# A helical minibinder against a leucine-rich repeat receptor-like kinase

The binder covers a mixed surface on a leucine-rich repeat receptor-like protein kinase from Pentapetalae: a leucine-rich helix near the amino terminus, a proline-containing loop after it, and a patch of loops and strands with exposed backbone groups. All structures and outcomes here are computed predictions, with no measured affinities behind them.

Target sequence: MKMRLMRLLLQLLLAFAFTHQVHSQSPPGFISLDCGLRAINGYNDAITGLYYSTDGAYIETGEGRSISPEFQTNSVPRQFLNLRSFPGPSGTRNCYTFMPLYGKLKKILLRVAFMYGNYDDQRTVPQFDLYLGVDIWETVTFKDSSSFFITEIIHKPTSDYVHVCLVNTGLGTPFISVIELRPIDPPSPSAYNASSGSLKFFARWDLGSTSNNFVRYYCKFPMAG

Starting binder, 63 residues: MKELMKKYNLNQRQAQVVEQAGTDVAYYLSEGDLENAQEQLEKAEEEVGEELLEKIFEYIMEN

Co-folded model of the target and the binder:
Amino acid sequence: MKMRLMRLLLQLLLAFAFTHQVHSQSPPGFISLDCGLRAINGYNDAITGLYYSTDGAYIETGEGRSISPEFQTNSVPRQFLNLRSFPGPSGTRNCYTFMPLYGKLKKILLRVAFMYGNYDDQRTVPQFDLYLGVDIWETVTFKDSSSFFITEIIHKPTSDYVHVCLVNTGLGTPFISVIELRPIDPPSPSAYNASSGSLKFFARWDLGSTSNNFVRYYCKFPMAG
Amino acid sequence: MKELMKKYNLNQRQAQVVEQAGTDVAYYLSEGDLENAQEQLEKAEEEVGEELLEKIFEYIMEN
């Protein structure tokens, strides 16, 4: 009943005030996953300003791994220290499922990111395919163990769910470090500037970041056009 | 969240609904927007039921 929900809301308000936890909270509808994180709870990330959760509610397969200590430098964002690996034969398909998408979101921005970090001690970067549902999205490749691969796609869901899948192509074990899903709402001043926001979503890496293998996440809202 | 799913026998849909409600409620409370915070709880209650939602959130707040 509504009175129980009001009581719960009051309890949450008291807990919120008592803990003083206002930093790094994600805007409504944002989903940010630190893939393969083995912690019970997620965390607020001061660098991105987002809450990153574990991926356990979104996938039933794969195993969490940490990148090799050799690659755990101060320049590596926290979200890349862990990953989910999908050992298996060529042709194996493993999917994250996001549901419900709460009615008909007009568009979503999906961002996936990877850093190999020699997590399996094989010193051989893999190559594998990303799918959005049944459609090929991109082939993931890496320059070396310390490089990042980041790709985005804007998608208009046709149902209240979406699948992001990794397909083993026989060229190494697929893995994933970070998944971010963000609604792109119809015109509000903060959301209108999606093309300008896409430029802000691309890493500053190619514009003079201090690490050639580091790509920054920009989680600011798109500006009104 | 895997442990919560086992403890309360949640499927993926329910687990995602609860997790999203928690983060959205926290955001709206930080903005002082009690009306939207309540709306997020009501949306989550429609998927998992008021009694189960209350139990899960109380468990989370205690741990």

Each mutant is made from, and compared with, the best design so far. Mutations and residues belong to the binder unless assigned to the target.

## Helix 2 and the target's leucine-rich helix

V17W+E58L sends computed binding sharply down. In helix 2, Val17 rests against target Pro100, whereas the larger tryptophan meets target Leu101 in a shifted pose. Lys2 loses its hydrogen bond to the backbone of target Ile59, and Arg13 its salt bridge to target Asp160. Position 58 has little contact before or after, so bulk at 17 is the likelier cause.

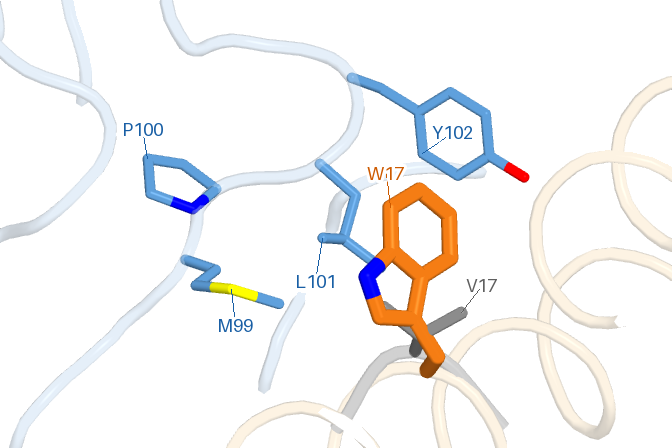
V17W beside target Pro100 and Leu101, with the old side chain gray, the new one orange and target residues blue. Dashes in these pictures mark polar contacts in a single prediction; a bond that most other predictions lack is treated as absent in the text.

With Q12S+E45K, computed binding goes down. Gln12 lies against target Glu60, while the shorter serine hydrogen-bonds to the backbone of target Ala57. In helix 3, Lys45 only grazes target Leu5, where the glutamate rests, and Leu29 and Leu41 lose target Leu12. A looser hold on the target helix may outweigh the new bond.

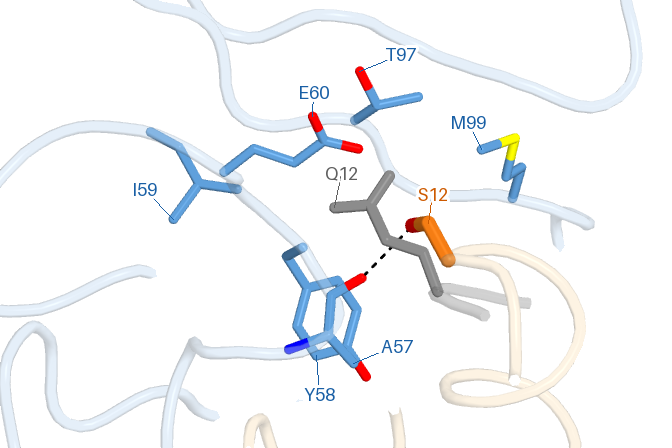
Q12S near target Ala57 and Glu60.

R13P+L41A lowers computed binding greatly. Pro13 keeps contact with target Met99 but gives up arginine's contacts with target Pro100 and Asp160. Ala41 no longer reaches target Leu9 and Leu12, and the pose shifts. Proline can disturb a helix and alanine removes hydrophobic surface, so either could be responsible.

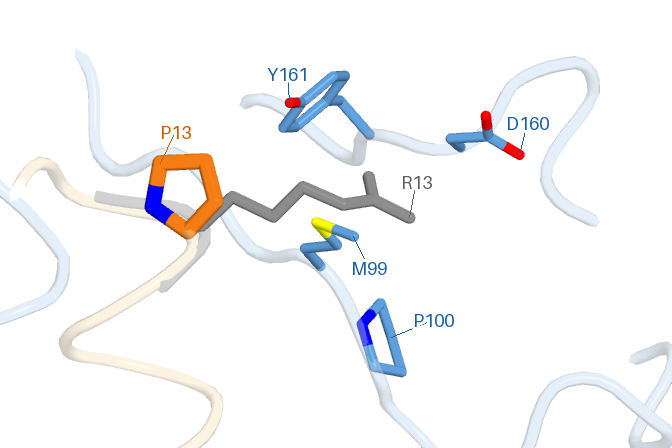
R13P with target Met99, Pro100 and Asp160.

With E19V+D24N, computed binding goes up, and both mutations are carried forward. Val19 drops glutamate's hydrogen bond to target Tyr58, but Gln20 takes over that partner, and Leu4 gains target Ile40. Asn24, like aspartate, touches target Pro28 and bonds to the backbone of target Gly29. Removing negative charge may make this face easier to bury, although neither mutation is isolated. The gain comes despite losing the salt bridge from Arg13 to target Asp160.

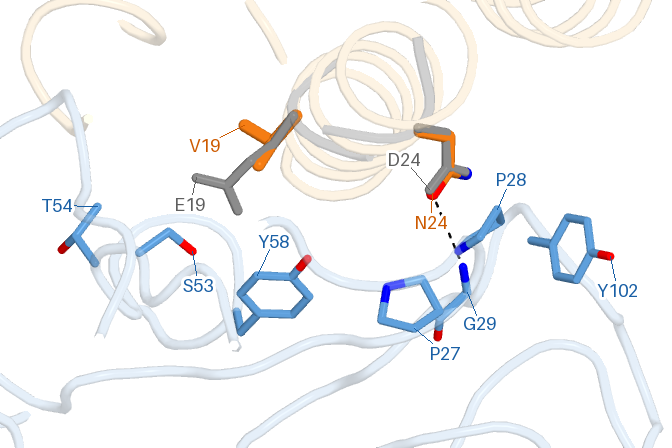
E19V and D24N with target Pro28, Gly29 and Tyr58.

A15F+L29F takes computed binding far down, and the binder cannot be placed reliably. Beforehand, Ala15 skims target Ala57 and Leu29 sits against target Leu9 and Leu13. Either ring might crowd its site, but there are no dependable new contacts to confirm this.

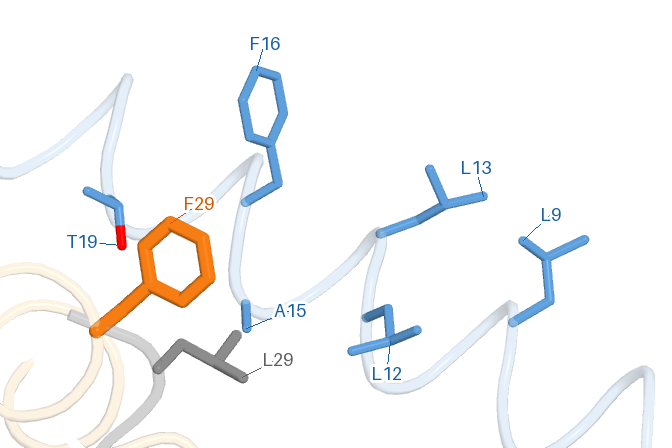
L29F beside target Leu9, Leu13 and Phe16.

Computed binding also falls steeply for Y28R+L41I. Arg28 retains tyrosine's contact with target Pro28, while position 41 moves from target Leu9 and Leu12 to target Leu5 and Leu8. Asn24 and Gln40 even gain target Tyr102. The contacts do not explain so large a loss.

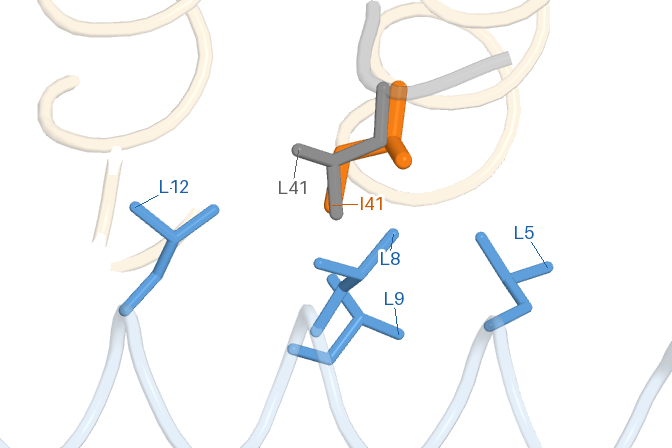
L41I among target Leu5, Leu8, Leu9 and Leu12.

## The backbone patch and the proline loop

L4I+Q16F brings a large drop in computed binding. Gln16 hydrogen-bonds to the backbone of target Ala57, Thr97 and Met99, which a phenyl ring cannot do. The binder adopts a different pose, with Phe16 against target Pro77, Gln79, Phe80 and Ile150, and position 4 leaves target Ile40. This suggests that the glutamine amide helps fix the binder's location.

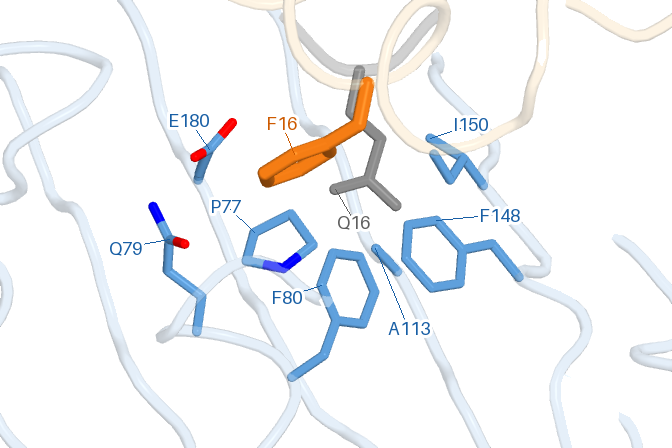
Q16F in superimposed binders, near target Pro77, Phe80 and Ile150.

For Q20A+Y27E, computed binding goes far down and no reliable pose emerges. Gln20 bonds to target Tyr58 and the backbone of target Met99 and Leu101, while Tyr27 covers target Pro27 and Pro28. Alanine lacks the amide, and glutamate lacks the flat ring that suits proline, so both losses may matter.

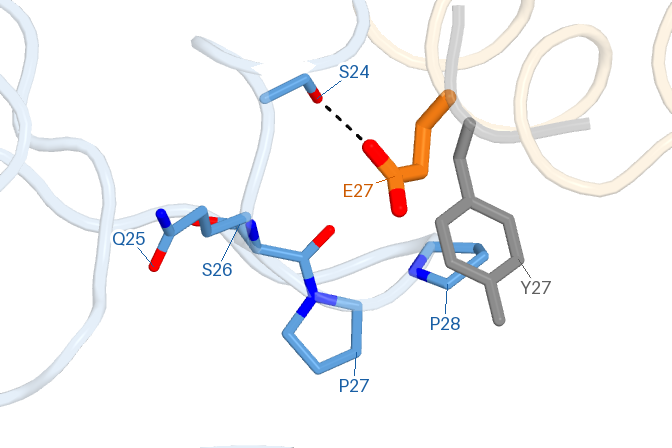
Y27E beside target Gln25, Pro27 and Pro28.

## The flanks of the interface

L4W+E45Q leaves computed binding about level and is not retained. Trp4 touches target Ile40 as leucine does. Gln45 loses glutamate's salt bridge to target Lys2 and its contact with target Leu5. The shifted pose brings Thr23 to target Tyr51 and Ala26 to target His23, which may compensate.

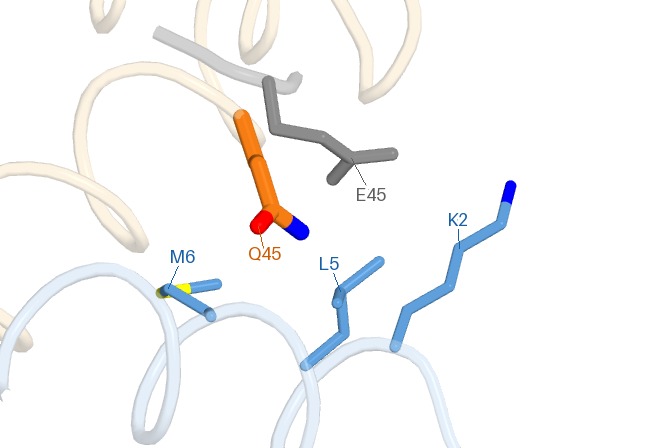
E45Q with target Lys2, Leu5 and Met6.

Computed binding holds steady with R13Y+Y28M, which is also set aside. Tyr13 keeps target Met99 and removes a positive charge near target Lys104. Met28 keeps target Pro28 and adds target Tyr102. Both positions appear to accept some other side chains with nonpolar surface.

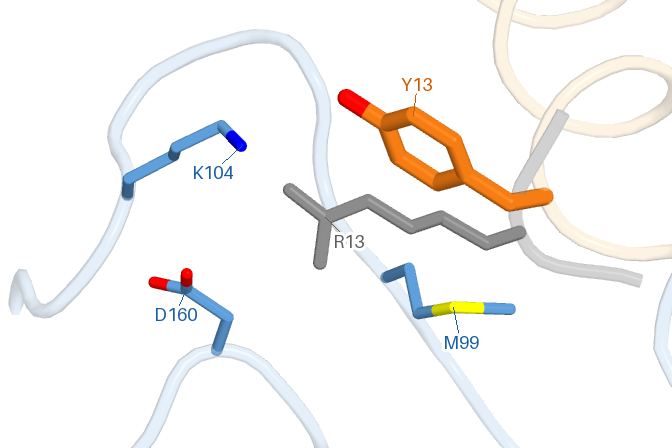
R13Y near target Met99, Lys104 and Asp160.

M5I+M61I moves computed binding down. Position 5 remains marginal near target Gly56. In helix 4, Ile61 exchanges methionine's contact with target Ala15 for target Leu14, Ala17 and Phe18, and its backbone bonds to target Gln21. The backbone of Ile60 loses its bond to target Asn41, but the contacts offer no clear explanation overall.

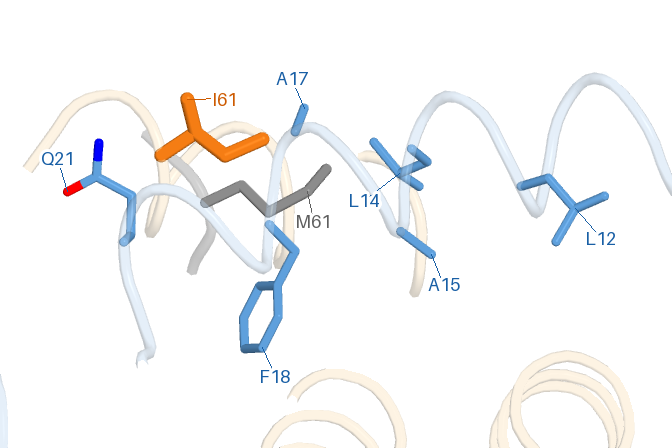
M61I with target Leu14, Ala17, Phe18 and Gln21.

S30P+E58I raises computed binding, and both join E19V+D24N in the best design so far. Ser30 only brushes target Val22 and Gln25, whereas the proline ring settles against target His23. Position 58 stays peripheral, skimming target Leu14 in place of target Gln11. Thr23 gains target Tyr51, although Asn24 loses its bond to target Gly29. Proline may fit the binder more closely to the loop, but removing the charge at 58 could also contribute.

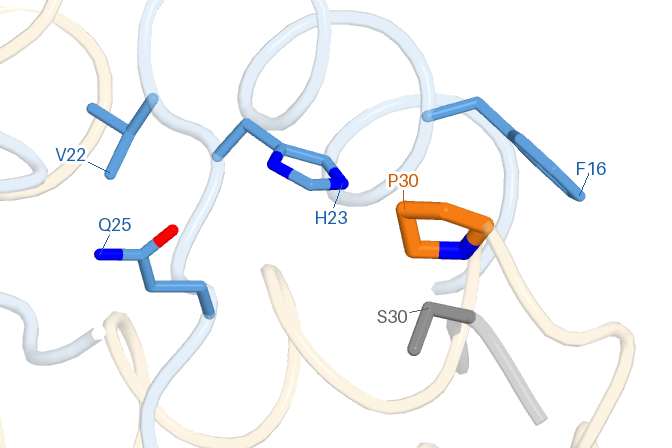
S30P beside target Val22, His23 and Gln25.

## The helix 2 amides and the helix 4 face

With Q16K+Y27F, computed binding plunges and the binder has no dependable placement. Tyr27 lies along the target loop from Ser24 to Pro28, and phenylalanine preserves its ring. Lysine cannot both donate and accept hydrogen bonds as Gln16 can at the target backbone, making it the more plausible cause.

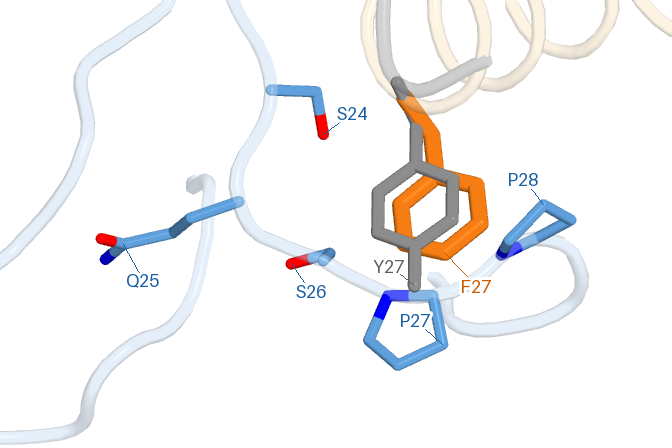
Y27F overlaid on the earlier pose, beside target Ser24 through Pro28.

Q12N+Q20L cuts computed binding heavily. Gln12 bonds to the backbone of target Tyr58, whereas the shorter asparagine bonds to target Glu60. Gln20 by now only skims target Ile31, Tyr58 and Pro100, and leucine rests on target Ile31. Reach at 12 or polarity at 20 may matter, though these modest changes do not account for the size of the drop.

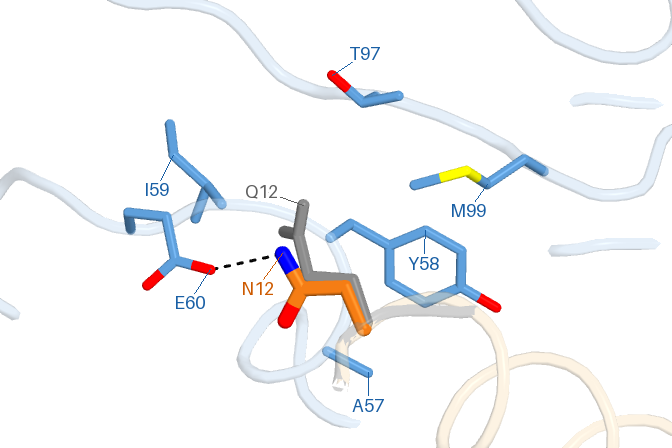
Q12N near target Tyr58 and Glu60.

Y27F+N63Q makes little difference to computed binding and is not kept. Phe27 still covers target Gln25 through Pro28, though it and Ala26 lose their contacts with target Ser24. Gln63 firms up asparagine's faint contact with target Ile40. The tyrosine hydroxyl seems dispensable, which further implicates Q16K in the earlier loss.

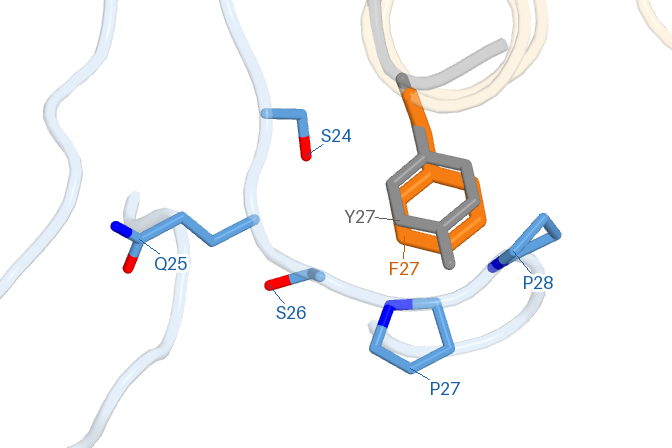
Y27F along target Gln25, Ser26, Pro27 and Pro28.

N24W+M61I drives computed binding far down, leaving the pose uncertain. Asn24 sits against target Pro28, and Met61 against target Ala17, Phe18 and Gln21. M61I also appears in an earlier, smaller decline, so it may contribute, with tryptophan perhaps adding crowding at the loop.

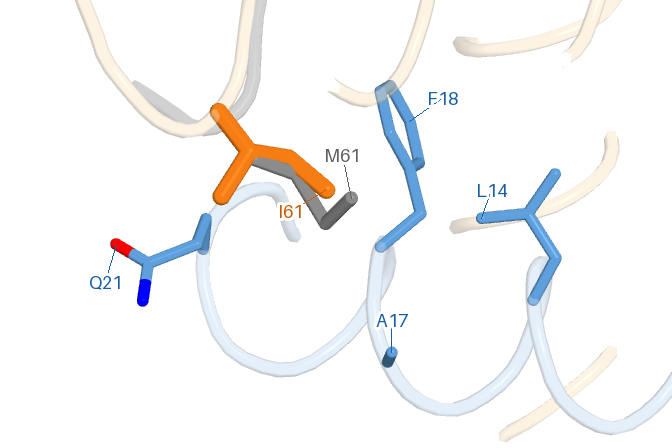
M61I overlaid on the earlier pose, near target Ala17, Phe18 and Gln21.

Computed binding is essentially unchanged by L41Y+F57V, which is not carried forward. Tyr41 keeps leucine's contact with target Gln11 and adds target Leu10 and Leu14. Val57 keeps target Leu14 but trades target Phe18 for target Leu13. The pose shifts, and the larger side chain may offset the smaller one.

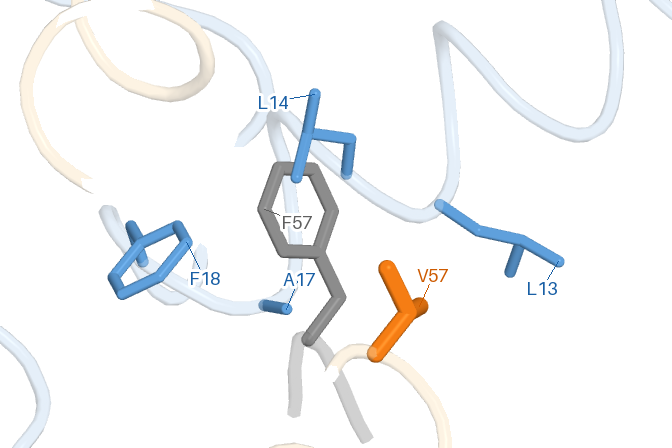
F57V with target Leu13, Leu14 and Phe18.

For Q12D+Q20K, computed binding goes down sharply, with no trustworthy pose. The mutations replace the Gln12 amide that bonds to the backbone of target Tyr58 and the Gln20 amide near target Ile31 and Pro100. Charges may be costly to bury here, though their separate effects are unknown.

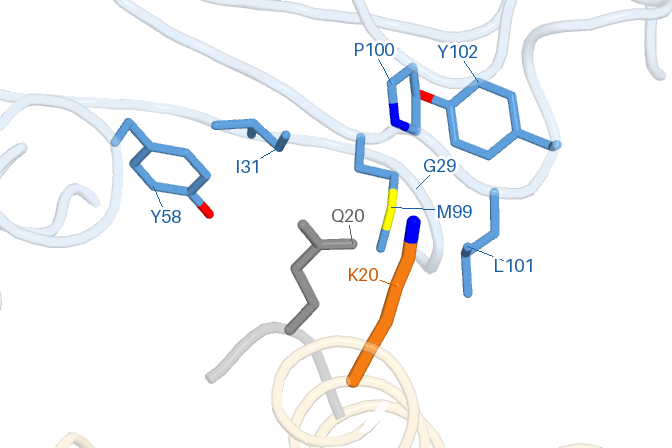
Q20K among target Ile31, Tyr58 and Pro100.

## The whole interface

The best design overall carries E19V+D24N+S30P+E58I, with higher computed binding than the start and a confidently predicted interface.

Final sequence: MKELMKKYNLNQRQAQVVVQAGTNVAYYLPEGDLENAQEQLEKAEEEVGEELLEKIFIYIMEN

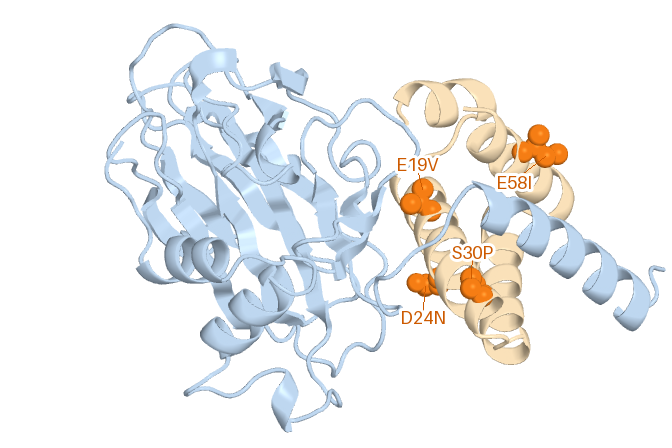
The final complex, with the target pale blue, the binder pale orange and side chains that differ from the start as orange spheres.

The predictions favor neutral amides along helix 2. The clearest case is Gln16, which bonds to the backbone of target Ala57, Thr97 and Met99. Glutamine also appears preferable at 12 and 20, although every replacement comes paired with another mutation. Along the target loop from His23 to Pro28, the favored arrangement is a compact Asn24, an aromatic ring at 27 and Pro30, accompanied elsewhere by uncharged residues at 19 and 58.

Hydrophobic side chains at 29, 41, 57 and 61 cover the target helix, though their exact partners vary between models. Positions 4, 13, 28, 45 and 63 tolerate some substitutions. The predictions argue against charge at 12, 16, 20 or 27, proline at 13, alanine or isoleucine at 41, isoleucine at 61, and large rings at 15, 16, 17, 24 or 29, with the caution that a partner mutation may account for any of these losses.